The target is the purine-binding chemotaxis protein CheW from Salicibibacter.

Target sequence: MRHIKMKTQTSVFSQSPDSQGNDQLEVILYEVGDVLFAIDILNVREIIQTSEVTESPNRHPSVEGVIQLRDEWIPVVNLANVLNVKTHAASKENKLMLLEKSRNKLAFHVQRVTKIRRLRWSDVEKPDALSKGLESNVAGVLHIDARIAFMLDEDKVITDIISQPVIIQDEKDQFR

Starting binder sequence: SLTFEELDKIKEEALRLLDENKIEEAKELLRKNFSSTSLKFFFKNVLGEEYEENRDVFEELYREIFSEEDFKKHFQ

The predicted pose of the binder on its target:
Amino acid sequence: MRHIKMKTQTSVFSQSPDSQGNDQLEVILYEVGDVLFAIDILNVREIIQTSEVTESPNRHPSVEGVIQLRDEWIPVVNLANVLNVKTHAASKENKLMLLEKSRNKLAFHVQRVTKIRRLRWSDVEKPDALSKGLESNVAGVLHIDARIAFMLDEDKVITDIISQPVIIQDEKDQFR
Amino acid sequence: SLTFEELDKIKEEALRLLDENKIEEAKELLRKNFSSTSLKFFFKNVLGEEYEENRDVFEELYREIFSEEDFKKHFQ
């Protein structure tokens, strides 16, 4: 391990004037199957290699199981399943994206994470015909390098998985 | 835009500059490639173990490149 020694020169702090109307957006580009997505980099806590997923009784069909990360068991969400997108066989490029959420730790299983792109919020278009089939889970659309990238509404996806209601089946049939 | 291959190259160069005690060159390299938000991402996800083992060094670089206010905003 390299020993890095830094000079102790303390420079005068210059206040960075952060404008309140900041239009800056930085995204991580990733793929679910062959579909390109973008996520605000602020919403990603960690990107880790896939590892053995411990099977668990799944309350949600899109949860593959759990992994242990340090002291916590983190549900792994099959994002392709959530989005109804076809995938290929698992590969070394598959990643788990742990999202930045204060109390609910979830990891999205994605097929590839490609690059960071600087954009402006004004570059984000409203979902429309381009997002057909994804519409309830997409917050925006981007045009990147001759491809369409969808911005996922990750809060909605997480909420649907955590808070999916338990449906009491067959009460109606029992009264027959 | 920066691919993860390009990020690895920046990692190698930053570590080389720091090892050679070329602190101002390392700061300029990082400043021109990253924002206050993406530099935190770079530390955690690209530097990884090098960052975790040398937190004081990299976090001071961060403060010198951006500000204490930005550091508090992004680093608990």
């Amino acid at each position: 391990m390299r020993h890095i020694k830094m000079k102790t020169q303390t420079s005068v702090f210059s206040q960075s004037p952060d404008s309140q109307g900041n239009d800056q957006l930085e995204v991580i580009l990733y793929e679910v199957g062959d579909v390109l997505f973008a996520i605000d980099i602020l919403n990603v806590r960690e990107i880790i290699q896939t590892s053995e997923v411990t099977e668990s009784p799944n309350r949600h069909p899109s949860v593959e199981g759990v992994i242990q990360l340090r002291d916590e068991w983190i549900p792994v969400v099959n994002l392709a399943n959530v989005l109804n997108v076809k995938t290929h066989a698992a590969s070394k490029e598959n990643k788990l994206m742990l999202l930045e959420k204060s109390r609910n730790k979830l990891a999205f299983h994605v097929q590839r994470v490609t690059k960071i792109r600087r954009l402006r919020w004004s570059d984000v278009e409203k979902p429309d015909a381009l997002s057909k089939g994804l519409e309830s889970n997409v917050a925006g659309v981007l045009h990147i390098d001759a491809r369409i990238a969808f911005m996922l509404d990750e809060d909605k996806v997480i909420t649907d998985i955590i808070s999916q209601p338990v449906i009491i089946q067959d009460e109606k049939d029992q009264f027959r | 835009s920066l691919t993860f291959e390009e990020l690895d190259k920046i990692k190698e160069e930053a570590l080389r500059l720091l090892d050679e005690n070329k602190i101002e060159e390392a700061k300029e390299l990082l400043r021109k490639n990253f924002s206050s938000t993406s530099l935190k991402f770079f530390f955690k996800n690209v530097l990884g173990e090098e960052y975790e083992e040398n937190r004081d060094v990299f976090e001071e670089l961060y403060r010198e490149i951006f500000s204490e206010e930005d550091f508090k905003k992004h680093f608990q």

All structures and effects described here are predictions from a structural model, and none has been verified by measurement.

The first variant carries F41I, in helix 3 of the binder, and its predicted binding is worse than that of the running best, the starting design. The mutation trades an aromatic ring for a smaller, branched hydrophobic side chain. Neither design can be placed reliably on the target, so contacts cannot explain the difference.

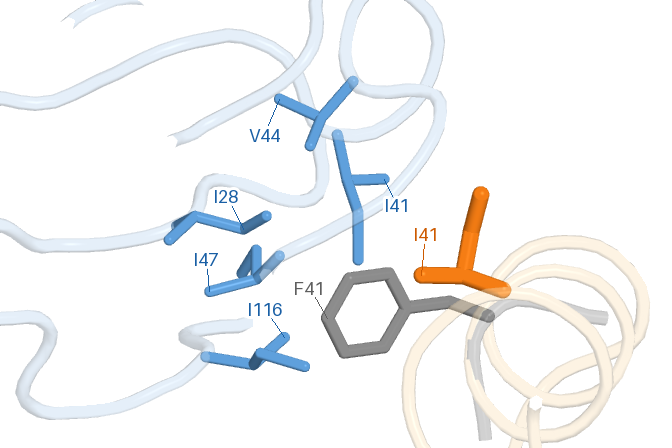
F41I is shown with the old side chain in gray, the new one in orange, and target I28, I41, V44, I47 and I116 in blue. Here and below, any dashes link polar atoms that lie close in one sampled model; a bond that most other predictions lack is treated as absent in the text.

Against the running best, E68L likely loses on binding. It replaces a charged residue in binder helix 6 with a hydrophobic one. The binding mode remains uncertain, leaving the cause open, and E68 stays.

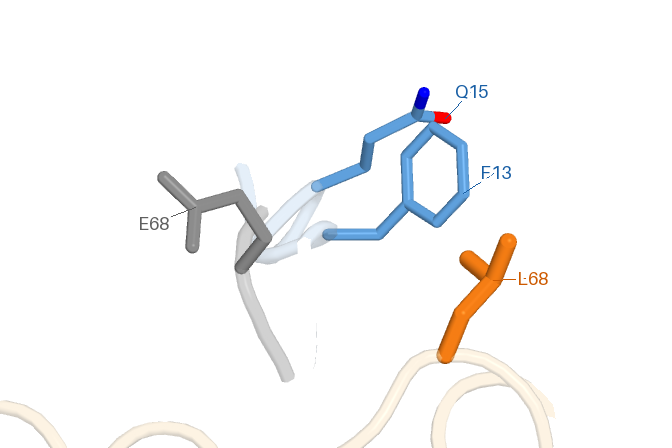
E68L is shown with target F13 and Q15, the old binder overlaid on the new pose.

With N21R in a loop, N33D in helix 2 and F41W in helix 3, the binder is expected to bind less tightly. Adding two charges and a larger ring still yields no dependable pose. No single mutation can be blamed, and none is kept.

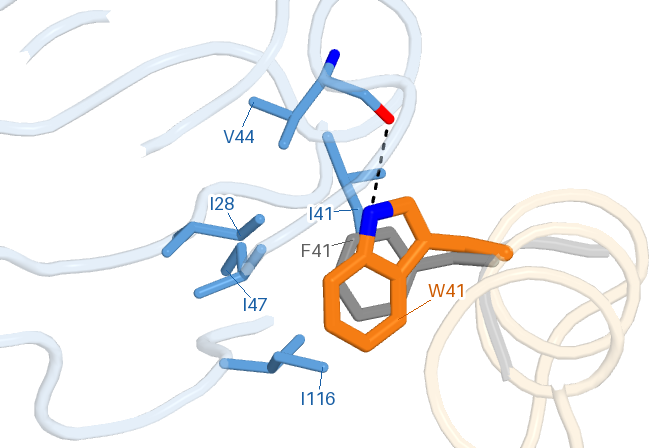
F41W is shown with target I28, I41, V44, I47 and I116, the old binder overlaid on the new pose.

The predicted effect of E53V, in helix 4, on binding is favorable. The binder now adopts a well-defined pose, with V53 resting against target M1 and H3. A small nonpolar side chain plausibly suits that methionine and histidine ring better than a carboxylate, which is costly to shield from water. This variant becomes the running best.

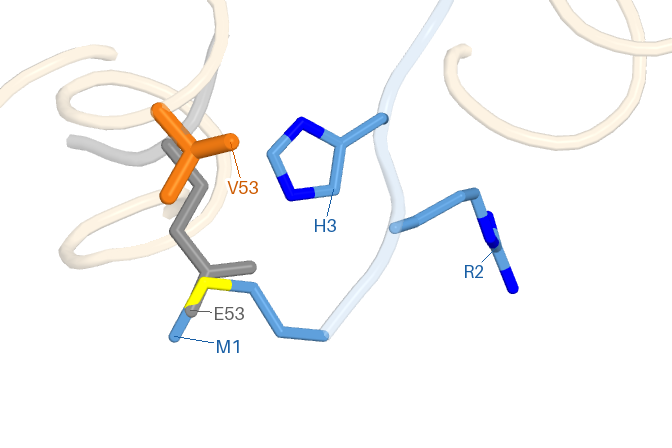
E53V is shown with target M1, R2 and H3.

Computed affinity following F41E turns out far lower. Binder F41 sits in a hydrophobic patch formed by target I28, I41, I47 and I116, and with glutamate there the pose is no longer reliable. The mutation probably both removes central packing and puts a charge where nothing can pair with it. F41 stays.

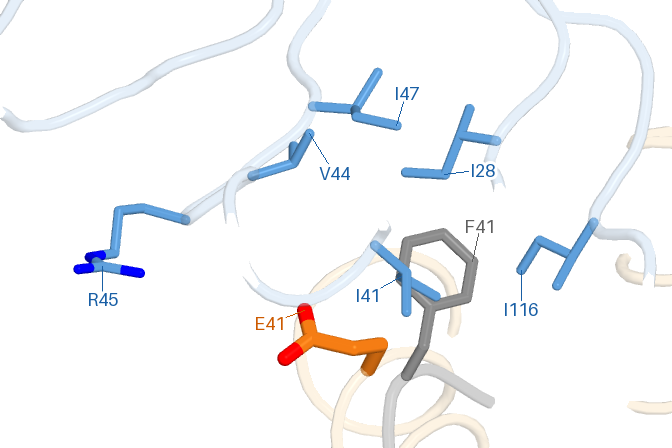
F41E is shown with target I28, I41, V44, I47 and I116.

Predicted binding after K44H, in helix 3, is worse than that of the running best. Binder K44 lies near target R45 and R70, which share its positive charge, yet the mostly neutral histidine leaves the binder without a clear placement. Easing repulsion seems insufficient, perhaps because the ring lacks the reach and flexibility this position needs. K44 stays.

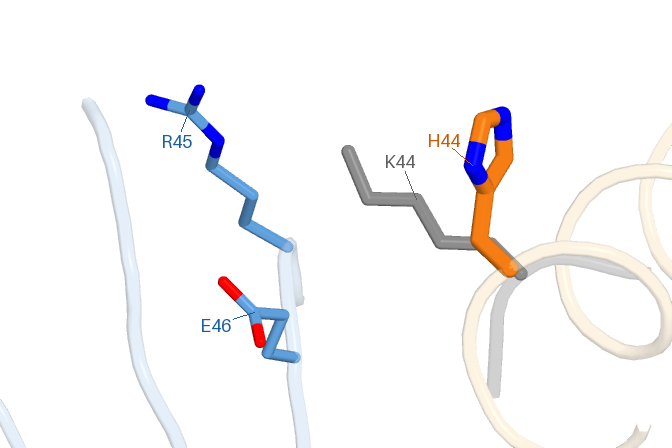
K44H is shown with target R45 and E46.

Against the running best, F4Y in helix 1 likely loses on binding by a wide margin. Binder F4 lies against target V113, T114 and K115, and its backbone hydrogen-bonds to that of T114. Tyrosine adds only a hydroxyl, but the pose becomes uncertain, suggesting that the site offers that group neither room nor a polar partner. F4 stays.

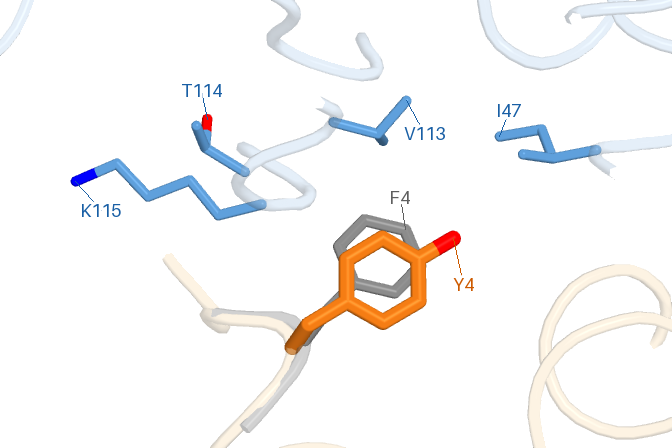
F4Y is shown with target I47, V113, T114 and K115.

With N45T, in helix 3, the binder is expected to bind more tightly. Asparagine hydrogen-bonds to the backbone of target I47; threonine preserves that bond and also packs against I47. The gain probably comes from having a hydroxyl and a methyl on one compact side chain. N45T joins E53V in the running best.

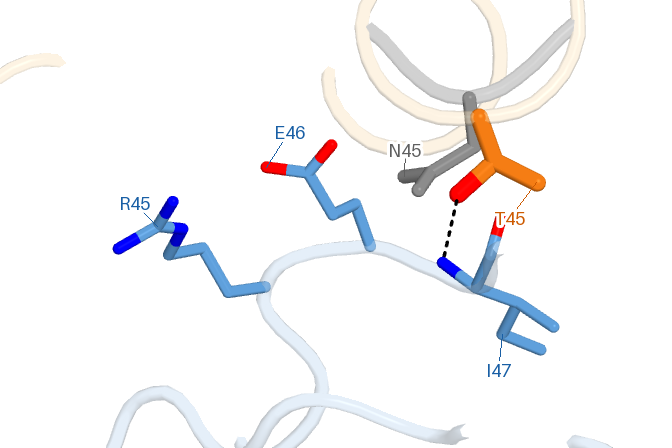
N45T is shown with target R45, E46 and I47.

The modelled effect of the loop mutations N21I, F34M and S35V on binding is strongly unfavorable. Beforehand, binder N21 only grazes target M6 and K7, and F34 only grazes target R118, whereas S35 hydrogen-bonds to target E26. The variant has no trustworthy pose. Valine cannot make serine's bond, which makes S35V a suspect, but its effect is not isolated. All three are dropped.

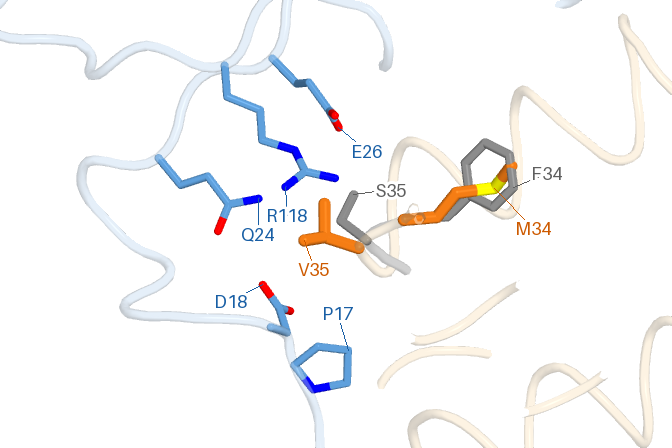
S35V and F34M are shown with target P17, D18, Q24, E26 and R118.

Predicted affinity following K44R turns out higher. Where lysine sits near the like charge of target R45, arginine forms a salt bridge with target E100. Its longer reach and broad charged tip seem to find an acidic partner that lysine misses, which also fits the poorer result with the shorter histidine. K44R is carried forward.

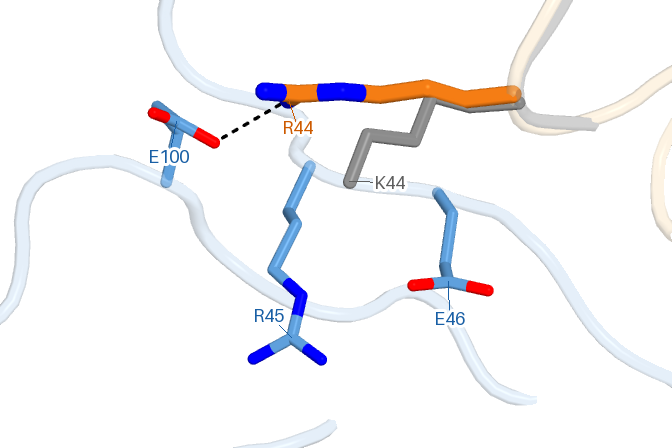
K44R is shown with target R45, E46 and E100.

Modelled binding after K40R, one turn earlier in helix 3, is better than that of the running best. Lysine makes no lasting contact with the target, while arginine hydrogen-bonds to the backbone of target L42. That added anchor beside the hydrophobic patch is the likely reason, and K40R is kept.

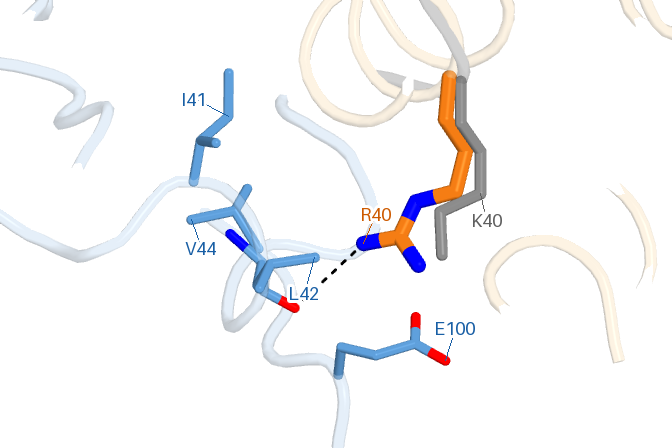
K40R is shown with target I41, L42, V44 and E100.

Against the running best, T45Y likely loses heavily on binding. Threonine both packs against target I47 and bonds to its backbone; with tyrosine, no convincing pose remains. Asparagine and threonine are both short, and a large ring probably crowds the site while carrying its hydroxyl past that backbone. T45 stays.

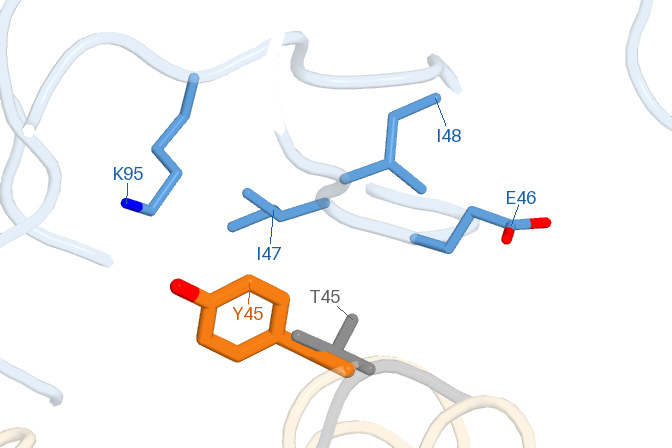
T45Y is shown with target E46, I47, I48 and K95.

With E64D, in helix 5, the binder is expected to bind about as tightly. Neither side chain engages the target consistently, so shortening it while keeping the charge has little to disturb. The running best retains E64.

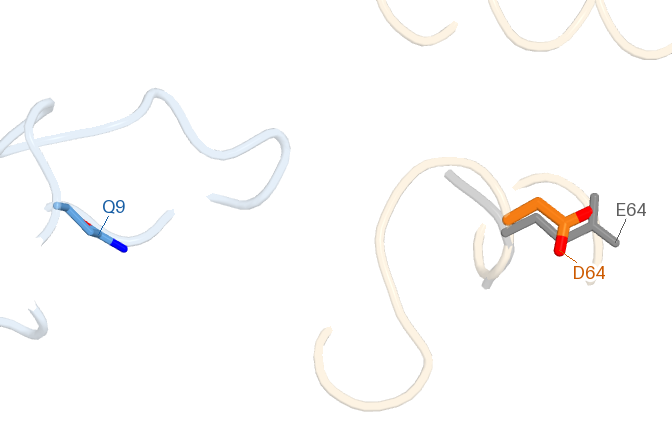
E64D is shown with target Q9.

The computed effect of L7M in helix 1, together with T37S and F41I in helix 3, on binding is favorable. Binder M7 meets target I116 as leucine does. S37 gives up threonine's hydrogen bond to target E26 and its packing against L42, and now only brushes that surface. Binder I41 still touches target I28, I41 and V44 but no longer reaches I47 or I116.

Those two target residues are picked up by binder F4 and S38 respectively, while binder R40 shifts its hydrogen bond from the backbone of target L42 to that of V44. This redistribution may explain the gain, but no single mutation can be credited, particularly as F41I alone fares worse in the starting design. All three enter the running best.

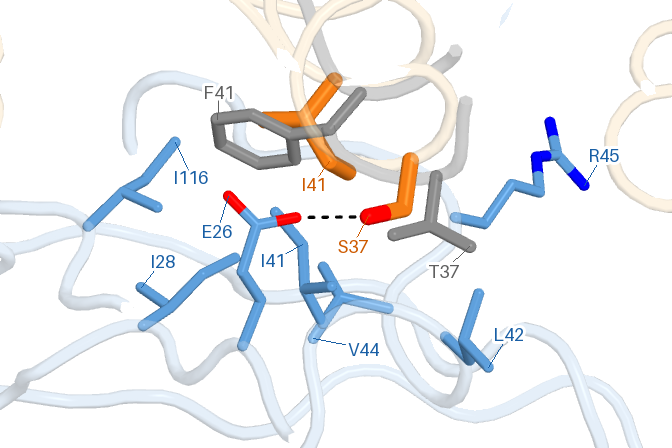
F41I and T37S are shown with target E26, I28, I41, L42, V44 and I116.

Predicted affinity following E68Q turns out essentially unchanged. Neither glutamate nor glutamine at this helix 6 position holds a contact with the target, so the charge appears to matter little. E68 stays.

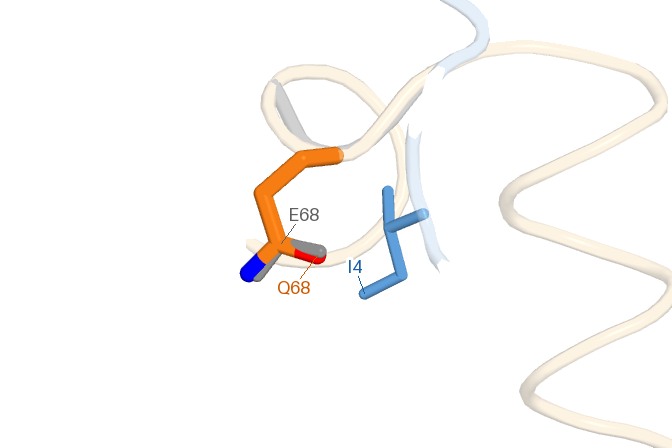
E68Q is shown with target I4, the old binder overlaid on the new pose.

Expected binding after S36A and I41W in helix 3, with V53K in helix 4, is far worse than that of the running best. A36 loses only serine's glancing contact with target D18. W41 extends isoleucine's contacts to target I47 and I116, but binder F4 lets go of target I47 and K115, and binder S38 of target I116. K53 scarcely reaches target M1, whereas valine packs against both M1 and H3.

New hydrogen bonds, from the backbone of binder N33 to target R118 and from binder S38 to target E26, do not compensate. Tryptophan may displace neighboring contacts and lysine may loosen the hold on the target's N-terminus, but these effects cannot be separated. None of the mutations is kept.

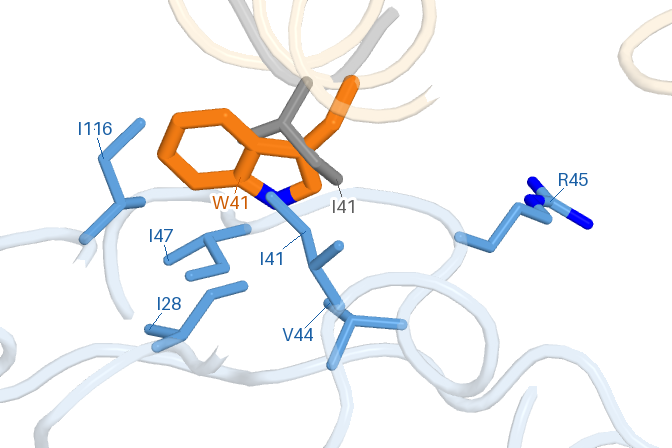
I41W is shown with target I28, I41, V44, I47 and I116.

The best design overall carries L7M, T37S, K40R, F41I, K44R, N45T and E53V. It is predicted to bind far better than the starting design, with a confidently modelled interface.

Final binder sequence: SLTFEEMDKIKEEALRLLDENKIEEAKELLRKNFSSSSLRIFFRTVLGEEYEVNRDVFEELYREIFSEEDFKKHFQ

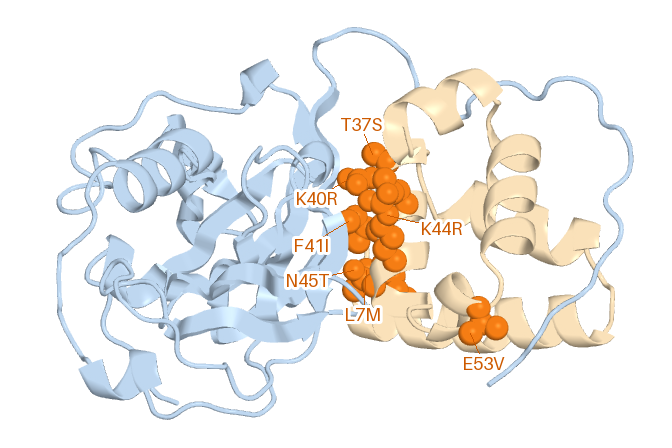
The final complex is shown with the target in pale blue, the binder in pale orange, and side chains that differ from the start as orange spheres.

The predictions favor a binder that covers the target's hydrophobic patch of I28, I41, V44, I47 and I116, using binder positions 4, 7, 38 and 41. Position 41 suits phenylalanine or isoleucine, depending on the surrounding mutations. Position 4 suits phenylalanine, in a segment held by backbone hydrogen bonds from binder L2 and F4 to target I116 and T114.

Around the patch, they favor arginines at binder positions 40 and 44, both of which reach target E100 and the target backbone in the final model, and a compact threonine at 45. Binder S35 is probably worth preserving for its bond to target E26. A second surface holds the target's N-terminal segment, with a small hydrophobic V53 against target M1 and H3, supported by binder L15, L18, D19, I23, N54, V57, F58 and L61.

The predictions disfavor glutamate at binder position 41, tyrosine at 4 or 45, and histidine at 44. Tryptophan at 41, valine at 35 and lysine at 53 also warrant caution, though they appear only in combined variants. Conservative mutations at 64 and 68, which lack stable target contacts, offer no predicted gain.